Mutating an antibody Fv against Topoisomerase I damage affected protein 2

The target is Topoisomerase I damage affected protein 2 from Agaricomycotina: MMSPTGLRSPSNPRSAAASPRPSFDSDLLRAYMKKLLQSTLQTATWPPARERDRVKAWMKEIGERVKERMLEIQPRGYKYIVMTQINENLGQGGRADMVCHWEDTDTVAQEMFANESIICICVAFAVRTI

The starting Fv, with VH and VL each numbered sequentially: VH: EVQLQESGAELMKPGASVKISCKATGYIVTKHFTEWIKQRPGHSLEWIGEIRPSFGRIYYNEKVKGKVTFTADASSNTAYMQLSSLTSEDSAVYYCARFYKGRAYWGQGTTLTVSS VL: DIELTQSPATLSVTPGDSVSLSCRASQSVELLFHWYQQKSHESPRLLIKYVSKSMSGIPSRFSGSGSGTDFTLSINSVETEDFGVYFCQQDMYYPDTFGGGTKLDIK

Here is the predicted structure of the unmutated complex.
Amino acid sequence: MMSPTGLRSPSNPRSAAASPRPSFDSDLLRAYMKKLLQSTLQTATWPPARERDRVKAWMKEIGERVKERMLEIQPRGYKYIVMTQINENLGQGGRADMVCHWEDTDTVAQEMFANESIICICVAFAVRTI
Amino acid sequence: EVQLQESGAELMKPGASVKISCKATGYIVTKHFTEWIKQRPGHSLEWIGEIRPSFGRIYYNEKVKGKVTFTADASSNTAYMQLSSLTSEDSAVYYCARFYKGRAYWGQGTTLTVSS
Amino acid sequence: DIELTQSPATLSVTPGDSVSLSCRASQSVELLFHWYQQKSHESPRLLIKYVSKSMSGIPSRFSGSGSGTDFTLSINSVETEDFGVYFCQQDMYYPDTFGGGTKLDIK
Repeated sequence: MMSPTGLRSPSNPRSAAASPRPSFDSDLLRAYMKKLLQSTLQTATWPPARERDRVKAWMKEIGERVKERMLEIQPRGYKYIVMTQINENLGQGGRADMVCHWEDTDTVAQEMFANESIICICVAFAVRTI
Repeated sequence: EVQLQESGAELMKPGASVKISCKATGYIVTKHFTEWIKQRPGHSLEWIGEIRPSFGRIYYNEKVKGKVTFTADASSNTAYMQLSSLTSEDSAVYYCARFYKGRAYWGQGTTLTVSS
Repeated sequence: DIELTQSPATLSVTPGDSVSLSCRASQSVELLFHWYQQKSHESPRLLIKYVSKSMSGIPSRFSGSGSGTDFTLSINSVETEDFGVYFCQQDMYYPDTFGGGTKLDIK
């Protein structure tokens, strides 16, 4: 287990009698999310109040790019939800968790980025619909 | 269908500037990343950087900072790379490229020769 | 910058031979690793994305494998159309980097 955020993907590919079905490659998505958060936020600092639209722009870009990549990875059979949260890093602690009623084909990917000034958490859900 | 058409070969003197174009067909160039790649004769590929105007995104490889400038024009659907203060080390084939739906689309390459 | 070291630099083979091309990264690039083919006077062609996912239209004789820092492109039963230069690429860390290439030549 190498996830520092405490969330686990509910991937379970065991099927005794069925041919392989396409599933969502959450490991690929996590690699991309890690790259994206770092490249987008590497030099980010928490903006002054009059520039707070910058945080909104970061969240929009991250969310849209993660969604675009999820559609590239698996264009059919899933609905995607991407949540992005950015907070000022004041040395505070915090934990978040989530309880879901999952099917075996549903999965979640999450990544975190932090520097001395900001903390970003991005969570992407792939929910099988067909 | 997606196609990238680059401008023609350039012969330039040291110290000059040149602007290479990459006209996109089949998609809106300002809504997607355009990648720029350099290949010197007998050498590997070198990533120069990328631009996506819709997010205000421009990334330059640190090795070319100050040498290159990326722009894009929505009305002509064309991405541009300008190289300044040319030297013989800038002699190379320059490619534009983009990824879309798991595919890589490349321009045909623009050969730049810098000689005194 | 992430250094990608390809070996061998040149590989001379007869059509029908099976070969493996190696690429080693200076640190883990996870799954953001790709293989390209470039024939003389042509633009590069993406063969394999994300370590092992073959692009549409690529012959099944090409396959990719690897993990962490060590990656392999395998060509089972080389055909004459396969000769050219093969490059590995990572895009996990900026700047994107390419290996030095392996030239696949006819023996």

All structures and binding effects here are computed predictions rather than measurements.

Trial 1. What does VL Y50I+K53H+M92D do to binding? VL Tyr50 and Lys53 both rest on target Leu28, the former also hydrogen-bonding to target Arg69 and the latter pairing with target Asp25. VL Met92 lies against target Lys34 and Lys35. Prediction: It weakens binding greatly. No reliable complex emerges, and the loss cannot be assigned to any one mutation.

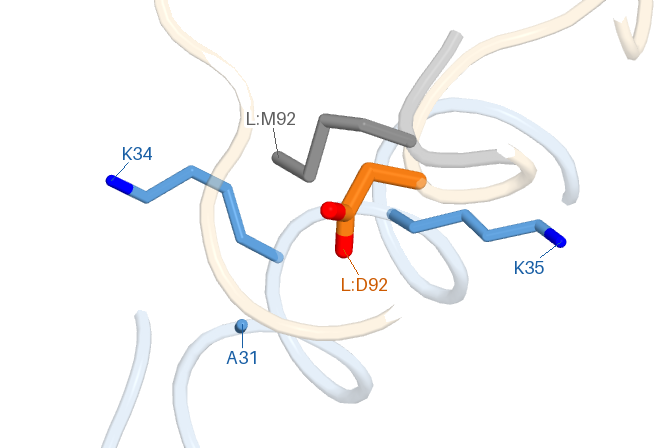
VL M92D, overlaid on the earlier pose near target Ala31, Lys34 and Lys35, with the old side chain gray, the new one orange and target residues blue. These views use one predicted model apiece and draw its polar contacts as dashes; some don't hold up in repeat predictions, and the text doesn't count them.

Trial 2. Is VL M55L deleterious to binding? VL Met55, in CDR-L2, makes no lasting contact with the target. Prediction: No, it is advantageous, and it joins the baseline. Leucine makes no lasting contact either, so the contacts do not explain the gain.

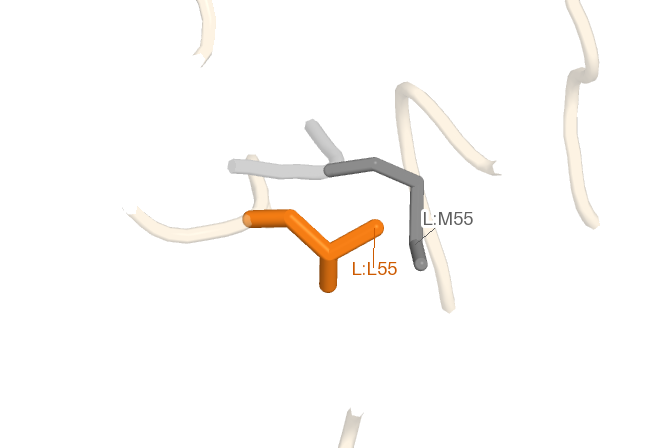
VL M55L, with no target residue near enough to be drawn.

Trial 3. What would you expect VH R52Q with VL L32F+D91Y to do to binding, if anything? VH Arg52 forms a salt bridge with target Glu68. VL Leu32 touches target Ala31 and Lys35, and the backbone of VL Asp91 hydrogen-bonds to that lysine. Prediction: Probably weaken it severely. The Fv has no dependable placement. Two added rings may crowd target Lys35, though neither is tested alone.

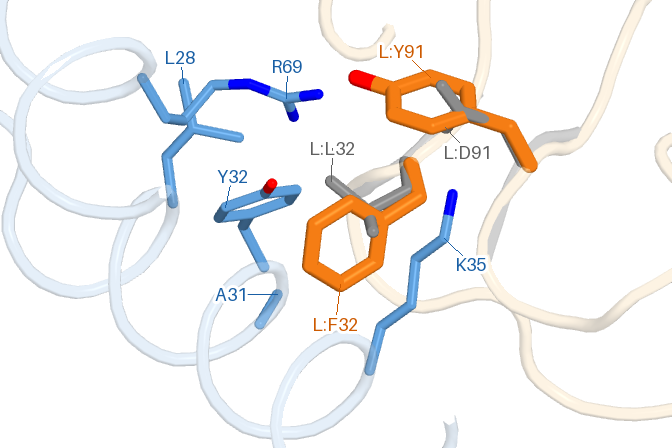
VL L32F+D91Y, overlaid on the earlier pose near target Ala31, Tyr32 and Lys35.

Trial 4. By your best estimate, does VH R52Y+F55N+G102E strengthen, weaken or preserve binding? VH Arg52 pairs with target Glu68, VH Phe55 lies across target Glu61 and Arg65, and VH Gly102 grazes target Glu72. Prediction: Weakens it greatly, by this estimate. The new contacts are uncertain. Losing the phenyl ring and placing an acid near target Glu72 are both plausible causes.

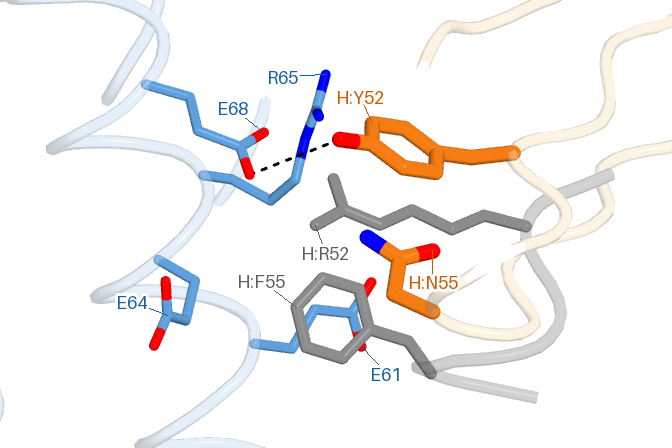
VH R52Y+F55N beside target Glu61, Glu64, Arg65 and Glu68.

Trial 5. What does VL M92W do to binding? VL Met92, in CDR-L3, leans on target Lys34 and Lys35. Prediction: It weakens binding sharply. Tryptophan touches target Ala31 and Lys34, while VL Glu30 loses its salt bridge to target Lys34 and VL Leu32 loses contact with target Lys35. The rigid indole seems to disturb neighbors that flexible methionine accommodates.

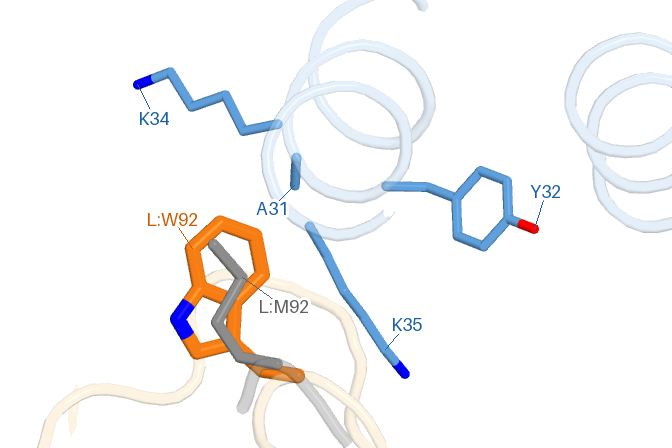
VL M92W beside target Ala31, Tyr32, Lys34 and Lys35.

Trial 6. Is VH F55Y+G102T with VL Y94F deleterious to binding? VH Phe55 covers target Glu61 and Arg65, VH Gly102 just reaches target Glu72, and VL Tyr94 rests on target Lys35 and Ser39. Prediction: Yes, highly deleterious. No trustworthy arrangement is found. The aromatic swaps only add or remove a hydroxyl, and threonine may restrict CDR-H3, but their effects cannot be separated.

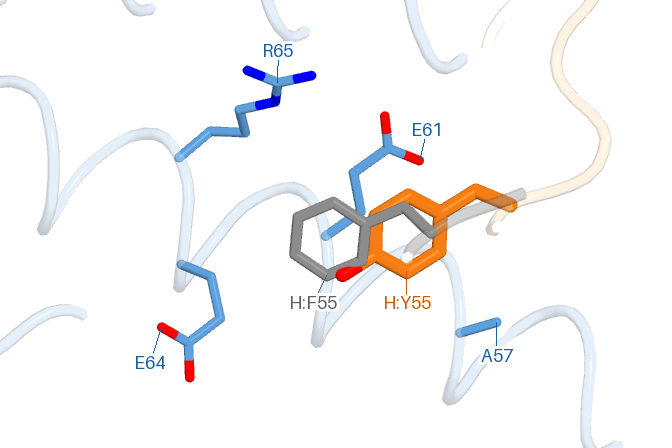
VH F55Y beside target Ala57, Glu61, Glu64 and Arg65.

Trial 7. What would you expect VH R52F to do to binding strength? VH Arg52, in CDR-H2, is salt-bridged to target Glu68. Prediction: Probably strengthen it, so the baseline takes this mutation. Phenylalanine gives up the bridge and settles against target Arg65. VH Arg57 gains contact with target Thr40 and VH Tyr59 with target Ser39, although VL Met92 leaves target Lys35. A neutral ring is probably a better neighbor for target Arg65 than another positive charge.

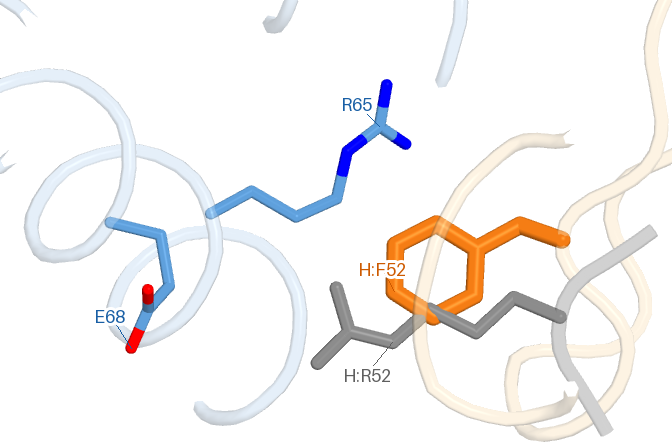
VH R52F beside target Arg65 and Glu68.

Trial 8. Would you estimate that VL D96Y strengthens, weakens or preserves binding? VL Asp96, in CDR-L3, only brushes target Lys35. Prediction: Roughly preserves it, and the baseline keeps aspartate. Tyrosine lies against that lysine and hydrogen-bonds to it, and VL Met92 touches it again. These additions may merely offset the removal of a nearby negative charge.

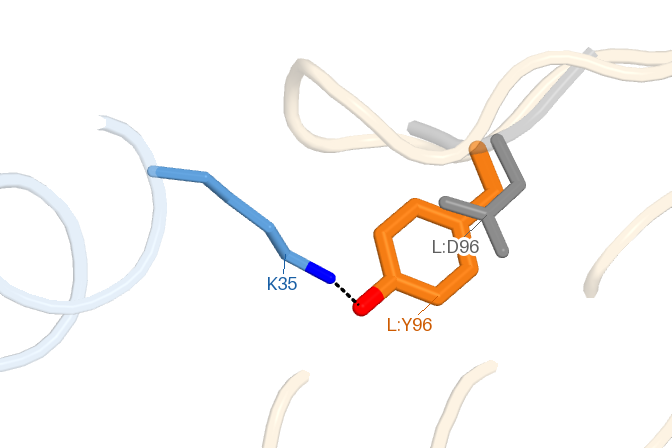
VL D96Y beside target Lys35.

Trial 9. What does VH F55L do to binding? VH Phe55, in CDR-H2, sits on Glu61 and Arg65, one turn apart on a target helix. Prediction: It weakens binding greatly. With no credible complex to inspect, one inference is that branched leucine cannot reproduce the broad, flat face of the ring.

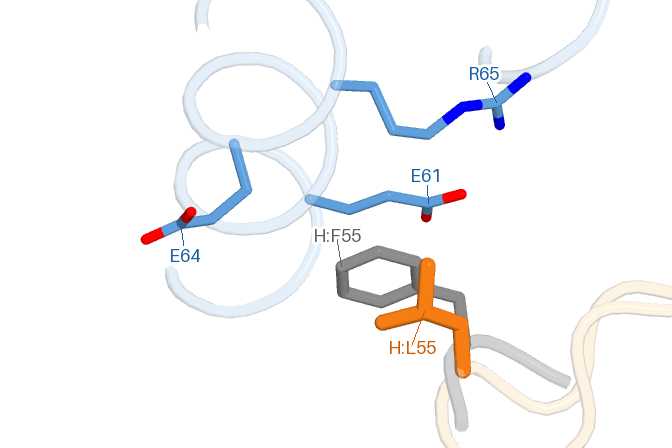
VH F55L, overlaid on the earlier pose near target Glu61, Glu64 and Arg65.

Trial 10. Is VH F55M deleterious to binding? It replaces the same ring over target Glu61 and Arg65 with an unbranched chain. Prediction: Yes, strongly so. The binding geometry is again unresolved. Hydrophobic character appears insufficient here, even with added flexibility.

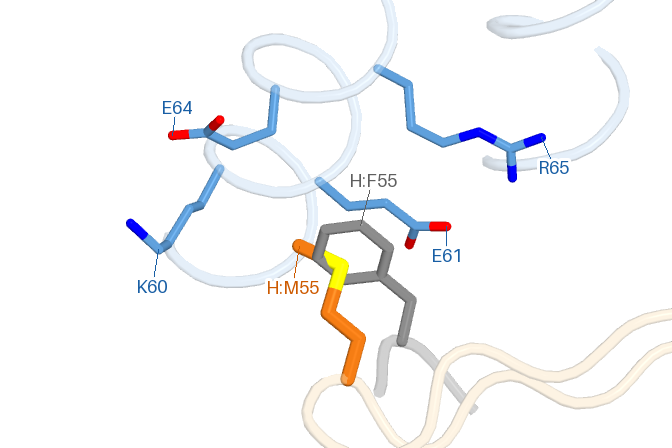
VH F55M beside target Lys60, Glu61, Glu64 and Arg65.

Trial 11. What, if anything, would you expect VH F55K to do to binding? It puts a positive charge where VH Phe55 meets target Glu61 and Arg65. Prediction: Probably weaken it greatly. Lysine touches target Glu61 but not Arg65. VH Arg57 stops resting on target Glu61 and gains a hydrogen bond to the backbone of target Ser39, while VL Asp91 and Asp96 gain salt bridges to target Lys35. These polar links apparently cannot replace the ring, and target Arg65 may repel the new charge.

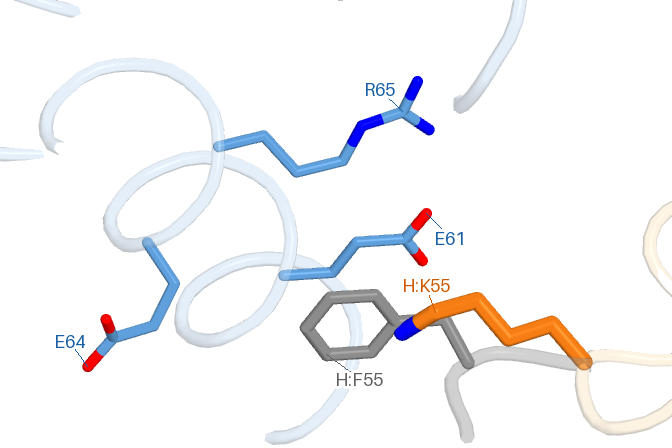
VH F55K beside target Glu61, Glu64 and Arg65.

Trial 12. By your estimate, does VL L32K strengthen, weaken or preserve binding? VL Leu32, in CDR-L1, nestles against target Ala31 and Lys35. Prediction: Weakens it severely. The Fv cannot be placed with confidence. A charge probably fits poorly between an alanine methyl group and another lysine.

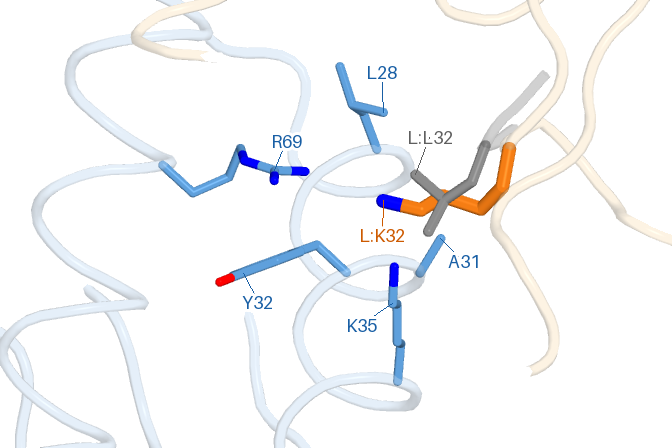
VL L32K, overlaid on the earlier pose near target Ala31, Tyr32 and Lys35.

Trial 13. What does VH R103H with VL K49A+Y50S do to binding? VH Arg103 has no persistent target contact, and the framework residue VL Lys49 skims target Glu72. VL Tyr50 touches target Leu28 and now hydrogen-bonds to target Arg69 and Glu72. Prediction: It strengthens binding, and all three mutations enter the baseline. Serine keeps only the contact with target Leu28, neither histidine nor alanine engages the target steadily, and VL Lys53 loses its salt bridge to target Asp25. These losses do not explain the gain. Less positive charge near target Arg69 might help, but no single mutation can be credited.

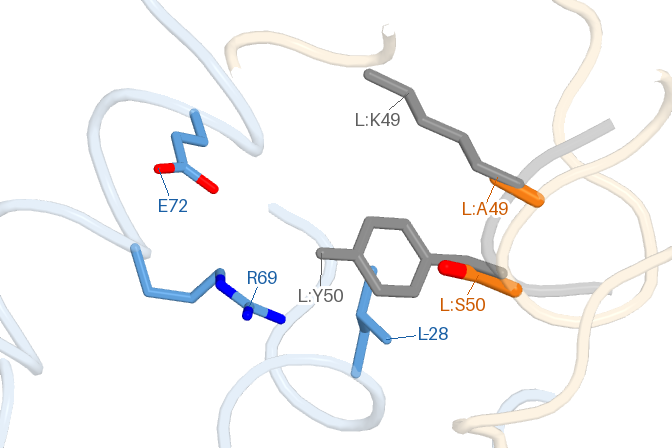
VL K49A+Y50S beside target Leu28, Arg69 and Glu72.

Trial 14. Is VL L31F deleterious to binding? VL Leu31, in CDR-L1, fits against target Met1, Asp27 and Leu28. Prediction: Yes, very deleterious. No convincing complex results, perhaps because the larger, stiffer ring lacks room against this helix.

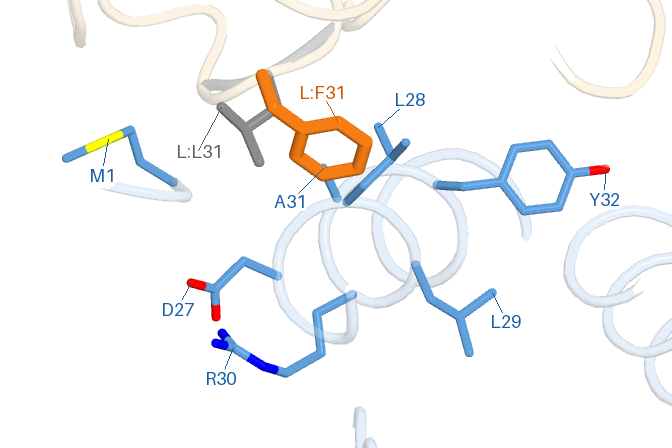
VL L31F, overlaid on the earlier pose near target Met1, Asp27, Leu28 and Ala31.

Trial 15. What would you expect VL E30K+S50A+Y94H to do to binding? VL Glu30 pairs with target Lys34, VL Ser50 touches target Leu28, and VL Tyr94 lies along target Lys35 and Ser39. Prediction: Probably weaken it greatly. The new contacts cannot be read reliably. Reversing the charge opposite target Lys34 is a plausible cause, though the other mutations may contribute.

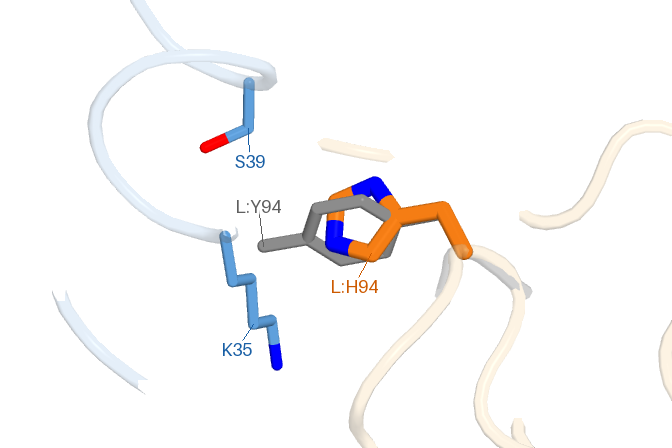
VL Y94H, overlaid on the earlier pose near target Lys35 and Ser39.

The best design is the baseline from trial 13, carrying VH R52F+R103H and VL K49A+Y50S+M55L. Its interface is modelled with confidence, and its predicted binding is far better than that of the starting Fv.

Its sequence: VH: EVQLQESGAELMKPGASVKISCKATGYIVTKHFTEWIKQRPGHSLEWIGEIFPSFGRIYYNEKVKGKVTFTADASSNTAYMQLSSLTSEDSAVYYCARFYKGHAYWGQGTTLTVSS VL: DIELTQSPATLSVTPGDSVSLSCRASQSVELLFHWYQQKSHESPRLLIASVSKSLSGIPSRFSGSGSGTDFTLSINSVETEDFGVYFCQQDMYYPDTFGGGTKLDIK

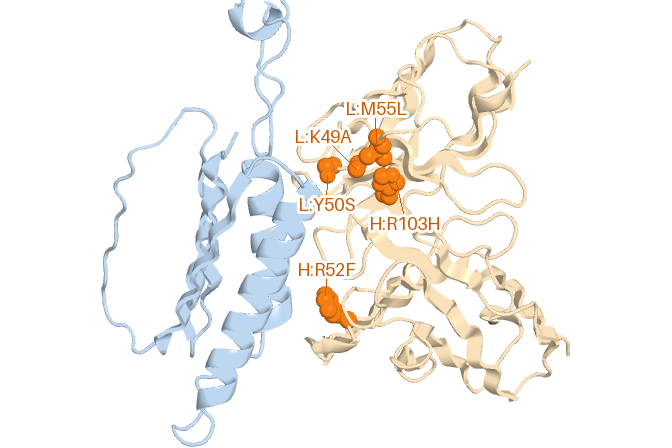
The final complex, with the target pale blue, the binder pale orange and side chains that differ from the start as orange spheres.

On the target helix bearing Glu61 and Arg65, the predictions favor phenyl rings. VH Phe33, Phe52 and Phe55 all meet that arginine, with phenylalanine preferred to arginine at VH 52 and to leucine, methionine or lysine at VH 55. Alongside them, VH Arg57 pairs with target Glu61 and VH Tyr59 hydrogen-bonds to the backbone of target Ser39.

Along target Asp27 to Ser39, they favor moderately sized nonpolar side chains: VL Leu31, Leu32 and Met92. The best design also keeps the acidic VL Glu30 opposite target Lys34, VL Tyr94 and the VL Asp91 backbone against target Lys35, and the small VL Ser50 on target Leu28, though these positions are varied only in combination.

The predictions argue against bulkier rings at VL 31 and 92, and against lysine at VH 55 or VL 32, where it faces a positive target residue. Extra hydrogen bonds and salt bridges are, on their own, a poor guide to predicted binding on this target.